Mutations at the Interface of an Antibody Fv with a Dickeya XRE-Family Regulator

The starting design was an antibody Fv modelled against an XRE-family transcriptional regulator from Dickeya, with loops from its heavy chain (HC) and light chain (LC) resting on the target. All structures and changes in binding were predictions, not measurements.

Target sequence: MQTEEQRRAFGQRLKALRNQQRRTQKDIAARIGVQLSQYNKYESGMHIPPADKLIQLSELFSTTIDHLLRGSHDELAPISNTRLMERFKALAQCLPEEQETVIKLIDAVVVKHRVESAMRPIDQEKDN

Starting design: VH: QVQLVQSGAEVKKPGASVKVSCKGSGYTFTRYDIHWVRQAPGQRLEWIGEIDTYYGATRYNQKFKGRVTLTVDISASTAYMELSSLRSEDTAVYYCARQEYSEEYDFIWGQGTLVTVSS VL: DVVMTQSPLSLPVTPGEPASISCRSSQSHVDPDVEIEVNWYLQKPGQSPQLLIYGDSNRYSGVPDRFSGSGSGTDFTLKISRVEAEDVGVYYCMQDIIVPATFGQGTKVEIK

The predicted pose of the binder on its target:
């Protein structure tokens, strides 16, 4: 990942991920503890972030460092929980009705988590 | 002690080229960008461009596109700015500056290099 | 290019009195999610510029607390609460988020 073209592509992926979350460069820079001018250079491809900042960005954007650095031919982020991954693989062999039931359970758990998170703190922003 | 020491003053004729050097010392040269900025007599500061000293990546002010080239010599810890097709309005003091990315924003400036373009 | 416009361009002051320098940018952002921020420099006679304020309002290490920066959008201000004789020189605002980086015209502060 050292050619000018590869660094520009990295910066464009970073910008796309930030835009999907509707966040400013200033907000992302603050979240990962870098100067705005430095983050701006990541998105322009002038700089590649060091490893600790790549980790923080991958977590912030819910993606892999591999995707950030090389792009993706596979849109699925790796699931680090091995037990969860095995359950999803097994679910793929189940009946469509059974799959739909699990999807509804996943949705319910995710909604419950979001509601509990939104109750702290009192929130005047759009992240509910 | 962090220092940027620039080459000495130059007198050039219109149409010539000038190459200004900027030697960094007291720090790891490849960890910081080098910027180039000029100031014509009585005029505001004008950004010329920047170079990443590790990758060699550059960004230029489009005003100078085609006339300016930024380079580095890592083994000598030296950055260079070459400006070609000189005109009288290129008479200025040319500064290099090292950009810091730590918890504080900072530029460490060289002493400046006077380039005079006259016929 | 983002044009930075300073006011006033000449500011004679009496030591001990406050001073205020305005800087206005021609745009506040390139798109809704890339906003500019402003840095302030002092160039004393015969010297290279030195940083005073970065990121709109952060004092650089060693800069006296009589210097403060504020502002947002397109309007930014540098204030000196009590001017001292050592504060003479030309003050510049600058942005380096949108290429090319651009400086204001400068405000010459001098003792009257």
């Amino acid at each position: 990942m050292q050619t000018e073209e590869q660094r520009r592509a990295f910066g464009q992926r970073l910008k796309a991920l930030r835009n999907q979350q509707r966040r400013t460069q200033k907000d992302i820079a603050a979240r990962i503890g870098v100067q705005l001018s430095q983050y701006n250079k990541y998105e322009s491809g002038m700089h590649i972030p060091p490893a600790d900042k790549l980790i923080q960005l991958s977590e912030l954007f819910s993606t892999t460092i591999d995707h950030l650095l090389r792009g993706s031919h596979d849109e699925l982020a790796p699931i680090s929980n091995t037990r969860l991954m095995e359950r999803f693989k097994a679910l793929a062999q189940c009946l469509p009705e059974e799959q739909e039931t699990v999807i509804k359970l996943i949705d319910a758990v995710v909604v419950k988590h979001r509601v509990e998170s939104a109750m702290r703190p009192i929130d005047q922003e759009k992240d509910n | 002690q962090v220092q940027l020491v620039q080459s000495g003053a130059e007198v050039k004729k219109p149409g010539a080229s000038v190459k200004v050097s900027c030697k960094g010392s007291g720090y790891t040269f490849t960890r910081y960008d080098i910027h180039w900025v000029r100031q014509a007599p009585g005029q505001r500061l004008e950004w010329i461009g920047e170079i990443d000293t590790y990758y060699g990546a550059t960004r230029y002010n489009q005003k100078f596109k085609g006339r300016v080239t930024l380079t580095v010599d890592i083994s000598a810890s030296t950055a260079y700015m070459e400006l070609s097709s000189l005109r009288s309005e290129d008479t200025a003091v040319y500064y290099c500056a090292r950009q810091e990315y730590s918890e504080e924003y900072d530029f460490i400036w060289g002493q400046g290099t006077l380039v005079t373009v006259s016929s | 290019d983002v044009v930075m416009t300073q006011s006033p361009l000449s500011l004679p002051v009496t030591p001990g009195e406050p001073a205020s320098i305005s800087c206005r940018s021609s745009q506040s952002h390139v798109d809704p999610d890339v906003e500019i921020e402003v840095n302030w420099y002092l160039q004393k006679p015969g010297q290279s510029p030195q940083l005073l304020i970065y990121g709109d309002s952060n004092r650089y290490s060693g800069v006296p607390d009589r210097f403060s920066g504020s502002g947002s959008g397109t309007d930014f201000t540098l204030k000196i609460s009590r001017v001292e004789a050592e504060d003479v020189g030309v003050y510049y605002c600058m942005q380096d988020i949108i290429v090319p980086a651009t400086f204001g015209q400068g405000t010459k502060v001098e003792i009257k």

Residues were numbered sequentially along each chain, and those without an HC or LC prefix belong to the target. HC D33 and HC E50 formed salt bridges with K41, to which HC Q99 and HC Y101 also hydrogen-bonded. CDR-H2 lay against M46, H47 and I48. In CDR-L1, LC D31 and LC E35 paired with K15 and K26 respectively, while LC I97 of CDR-L3 covered L36 and S37. Each trial mutated the best design so far, the incumbent, and was compared with it.

1. HC D33L, in CDR-H1, left predicted affinity about the same. The aspartate's salt bridge to K41 and hydrogen bond to H47 gave way to leucine packing against K41, and HC Y55 gained contact with H47. The new packing may have offset the lost polar bonds. The starting design remained the incumbent.

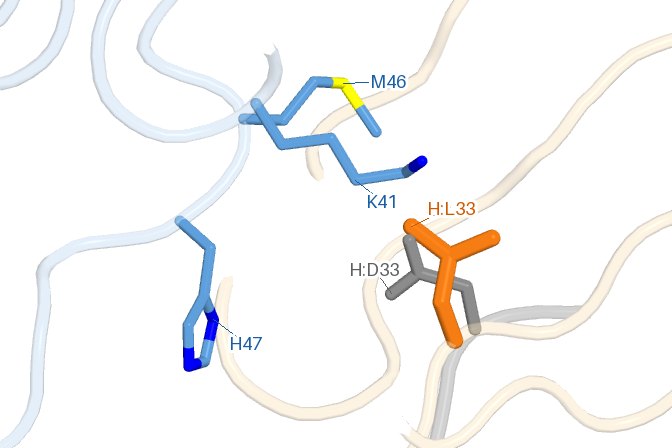
HC D33L is shown with K41, M46 and H47, with the old side chain gray, the new one orange and target residues blue. The close-ups each come from a single predicted structure, whose polar contacts are dashed; a bond that most other predictions lack is treated as absent in the text.

2. HC S102G and LC D96E together ranked higher and were carried forward. In CDR-H3, the serine had only grazed Q35, and glycine lay loosely beside V34, Q35 and Q38. Neighbouring HC E103 now met K53, although it also approached the like-charged D52. In CDR-L3, the longer glutamate firmed up a marginal contact with S37. Either backbone freedom or added reach could have helped, but neither mutation was tested alone.

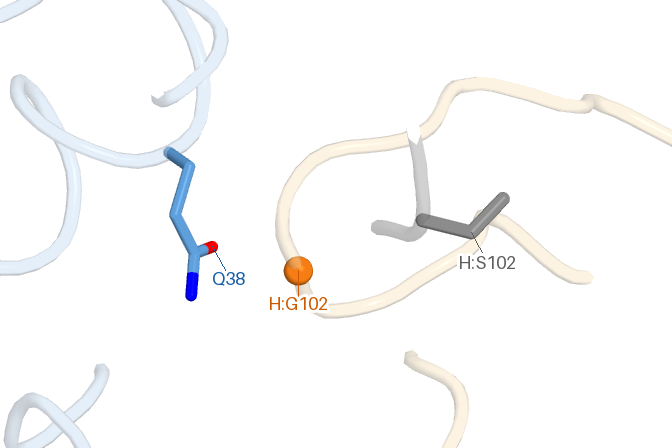
HC S102G is shown near Q38, with the old binder superposed on the new pose.

3. HC I51L with HC Y55N, both in CDR-H2, ranked level with the incumbent and was not kept. HC position 51 remained at the fringe of M46. The asparagine preserved the tyrosine's contact with R7 and exchanged packing on I48 for a hydrogen bond to the M46 backbone, possibly an even trade.

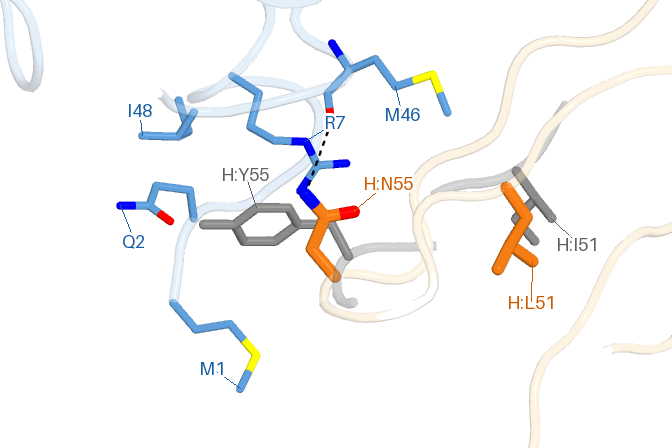
HC Y55N and HC I51L are shown with M1, Q2, R7, M46 and I48.

4. HC Y55E made no appreciable difference to the score, and the incumbent stood. Whereas tyrosine had rested on R7 and I48, glutamate merely brushed Q2 and R7, and HC A57 lost contact with M46. Together with the previous trial, this suggested that the aromatic ring contributed little.

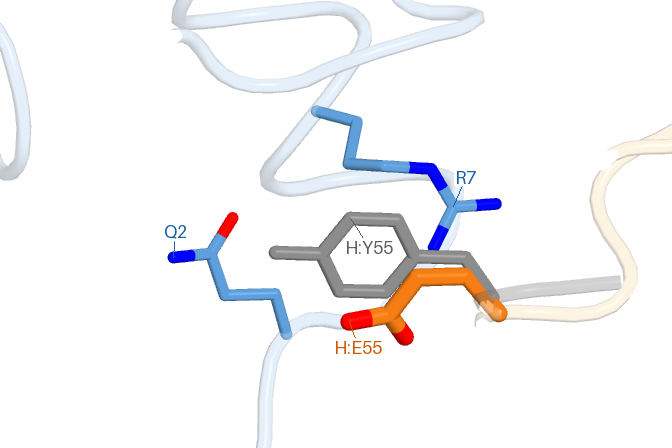
HC Y55E is shown near Q2 and R7, with the old binder overlaid on the new pose.

5. With HC D33N, predicted affinity was essentially unchanged, so the aspartate stayed. The neutral amide kept the hydrogen bond to H47 but gave up the salt bridge to K41. As with leucine, the charge seemed dispensable, perhaps because HC E50 still supplied a countercharge.

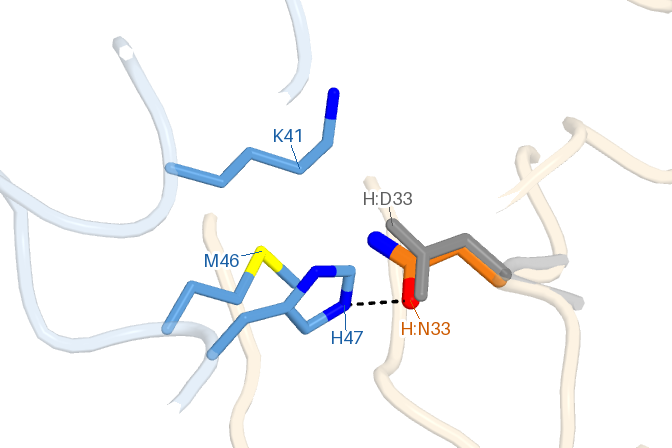
HC D33N is shown with K41, M46 and H47, with the old binder superposed on the new pose.

6. HC R59L, in CDR-H2, was inferior by the score and was discarded. Leucine stayed against M46 but could not reproduce the arginine's hydrogen bond to N40, and LC E96 lost its packing on S37. Removing a positive charge near K41 apparently did not compensate.

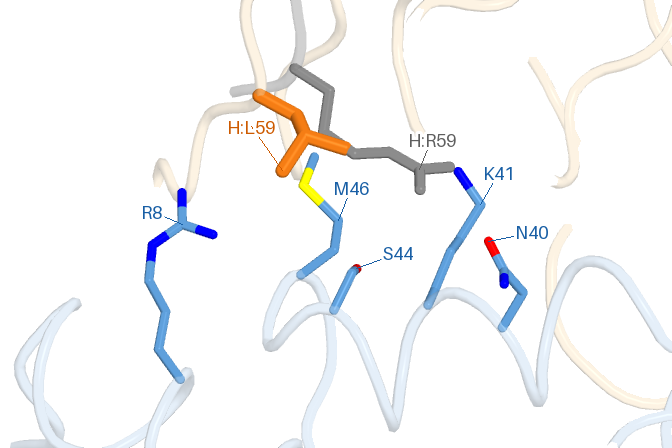
HC R59L is shown among R8, N40, K41, S44 and M46.

7. LC D33K, a charge reversal in CDR-L1, gave higher predicted affinity and became the incumbent. The salt bridge to R18 disappeared, but lysine lay along R23 and T24, and the main-chain hydrogen bond with Q25 survived. Elsewhere, LC E35 met T24, HC G102 made a backbone hydrogen bond to Q38, and HC R59 reached S44 and no longer crowded K41. HC D52 lost its bond to H47, and HC E103 its packing on K53. The longer side chain and these wider adjustments plausibly outweighed the lost ion pair.

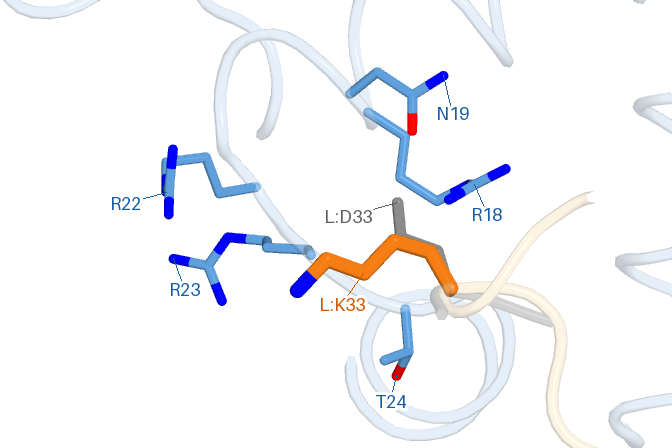
LC D33K is shown beside R18, N19, R22, R23 and T24.

8. HC R59S ranked lower, and the arginine was retained. Serine lost the contacts with N40 and S44 and scarcely reached M46. Although HC D52 regained its bond to H47 and LC E96 its contact with S37, a small polar residue seemed unable to span this surface.

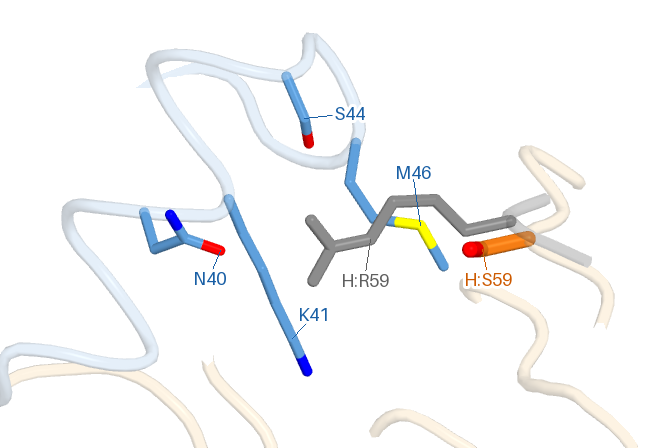
HC R59S is shown with N40, K41, S44 and M46.

9. HC Y101T, in CDR-H3, was superior by the score and was adopted. Tyrosine had leaned on Q38 and H47. Threonine packed against Q38 and K41, hydrogen-bonded to S37, and engaged Q38 through hydrogen bonds involving the backbone of each residue. Framework residue LC Y54 also reached Q35 and HC E103 returned to K53, while HC G102 lost its bond to Q38. The compact hydroxyl-bearing side chain probably let the loop fit this polar helix more closely.

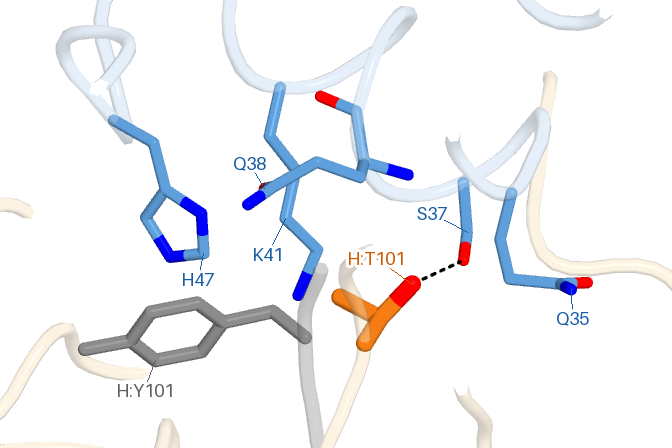
HC Y101T is shown among Q35, S37, Q38, K41 and H47.

10. After HC Y105H, also in CDR-H3, predicted affinity was far lower, and the mutation was dropped. Tyrosine had packed against Q35, whereas histidine only skimmed Q35 and S37. HC T101 lost its hydrogen bonds to S37 and the Q38 backbone, and new packing around M46 and H47 did not rescue the design. The larger ring may have braced the loop.

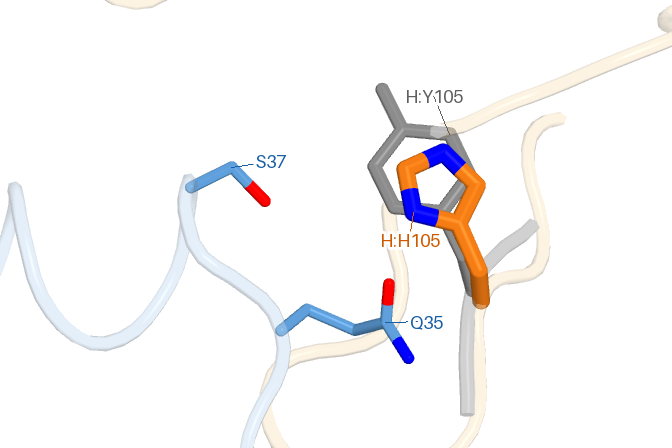
HC Y105H is shown next to Q35 and S37.

11. HC T58L, in CDR-H2, ranked about equally and was not carried forward. Both side chains made only glancing contact with M46, consistent with a peripheral position. HC R59 lost its packing on S44 at no evident cost.

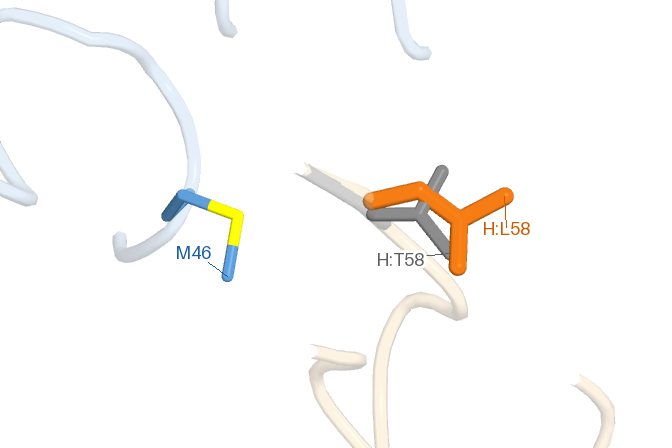
HC T58L is shown beside M46.

12. HC Q99L, in CDR-H3, ranked far lower and was rejected. Glutamine had hydrogen-bonded to K41, while leucine found no stable contact with the target. HC T101 also lost its bond to S37 and its own backbone bond to Q38. An amide oxygen suits a lysine's charged tip, and removing it probably unsettled the adjacent polar network as well.

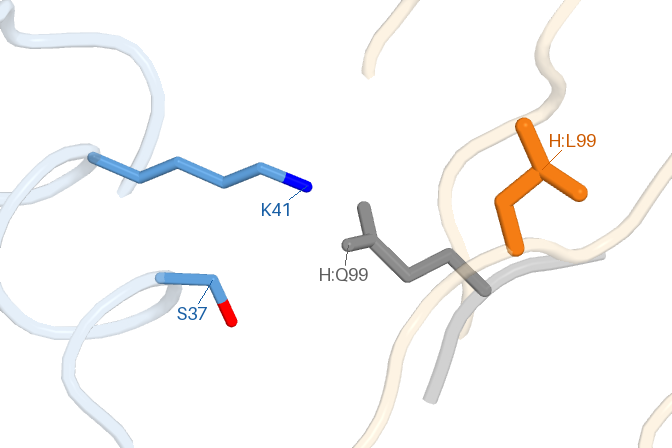
HC Q99L is shown with S37 and K41.

13. The CDR-H3 pair HC E103S and HC Y105W was inferior by the score, leaving the incumbent in place. Glutamate had offered a salt bridge to K53 and a backbone hydrogen bond to Q35, despite lying near D52, whereas serine held no lasting contact. Tryptophan stayed on Q35 and bonded to S37, while HC T101 traded its earlier hydrogen bonds for a different one to Q38. The decline could not be assigned to either mutation alone.

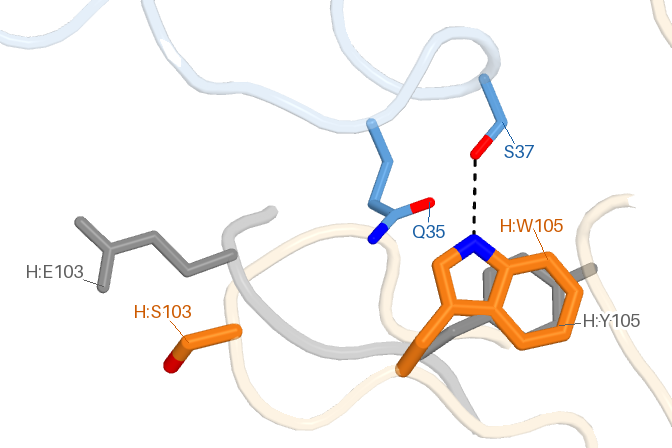
HC E103S and HC Y105W are shown with Q35 and S37, with the old binder overlaid on the new pose.

14. Combining HC R59D with HC E104R gave far lower predicted affinity, and neither was kept. Aspartate still touched M46 but lost N40 and S44, and formed no salt bridge with K41. In CDR-H3, HC position 104 hardly reached Q35 before or after. Earlier replacements of HC R59 made its loss a likely contributor, although the other charge reversal may have added to the cost.

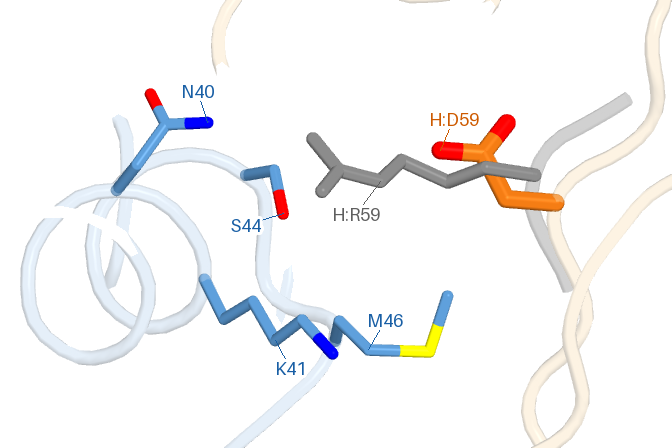
HC R59D is shown among N40, K41, S44 and M46.

15. HC D52V, in CDR-H2, was comparable by the score and did not displace the incumbent. Valine replaced a hydrogen bond to H47 with packing on M46 and H47, and LC K33 reached R22. These gains may have balanced the contacts lost between HC Y55 and I48, HC A57 and M46, and HC R59 and N40.

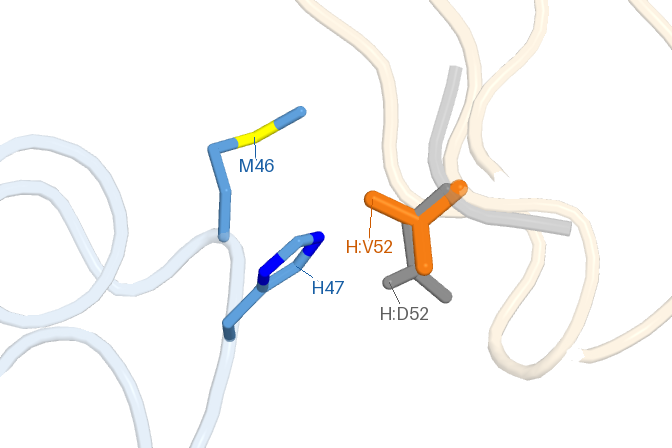
HC D52V is shown beside M46 and H47.

The best design was that of trial 9, carrying HC Y101T, HC S102G, LC D33K and LC D96E. It ranked far higher than the starting design, and its interface was predicted with confidence.

Final design: VH: QVQLVQSGAEVKKPGASVKVSCKGSGYTFTRYDIHWVRQAPGQRLEWIGEIDTYYGATRYNQKFKGRVTLTVDISASTAYMELSSLRSEDTAVYYCARQETGEEYDFIWGQGTLVTVSS VL: DVVMTQSPLSLPVTPGEPASISCRSSQSHVDPKVEIEVNWYLQKPGQSPQLLIYGDSNRYSGVPDRFSGSGSGTDFTLKISRVEAEDVGVYYCMQEIIVPATFGQGTKVEIK

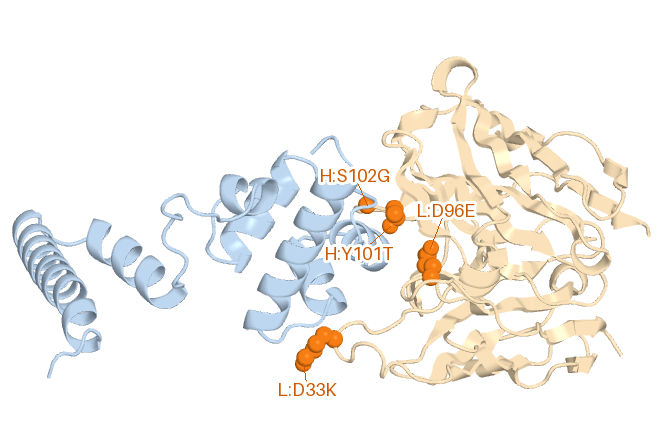
The final complex is shown with the target pale blue, the binder pale orange and side chains that differ from the start as orange spheres.

Overall, the predictions favored a close, polar fit to the target's Q35–K41 segment: an amide at HC 99 for K41, a compact hydroxyl residue at HC 101 for S37 and Q38, and tyrosine at HC 105 against Q35. They preferred the long arginine at HC 59, spanning N40, S44 and M46, and lysine over aspartate at LC 33 beside T24. Glycine at HC 102 and glutamate at LC 96 were supported only as a pair. HC E50, HC E103, LC D31 and LC I97 also lined the interface, but their individual value was not established. HC positions 33, 51, 52, 55 and 58 tolerated the substitutions tried. The predictions argued against making HC 99 hydrophobic, shrinking the ring at HC 105, or shortening HC 59, even to relieve an apparent charge repulsion.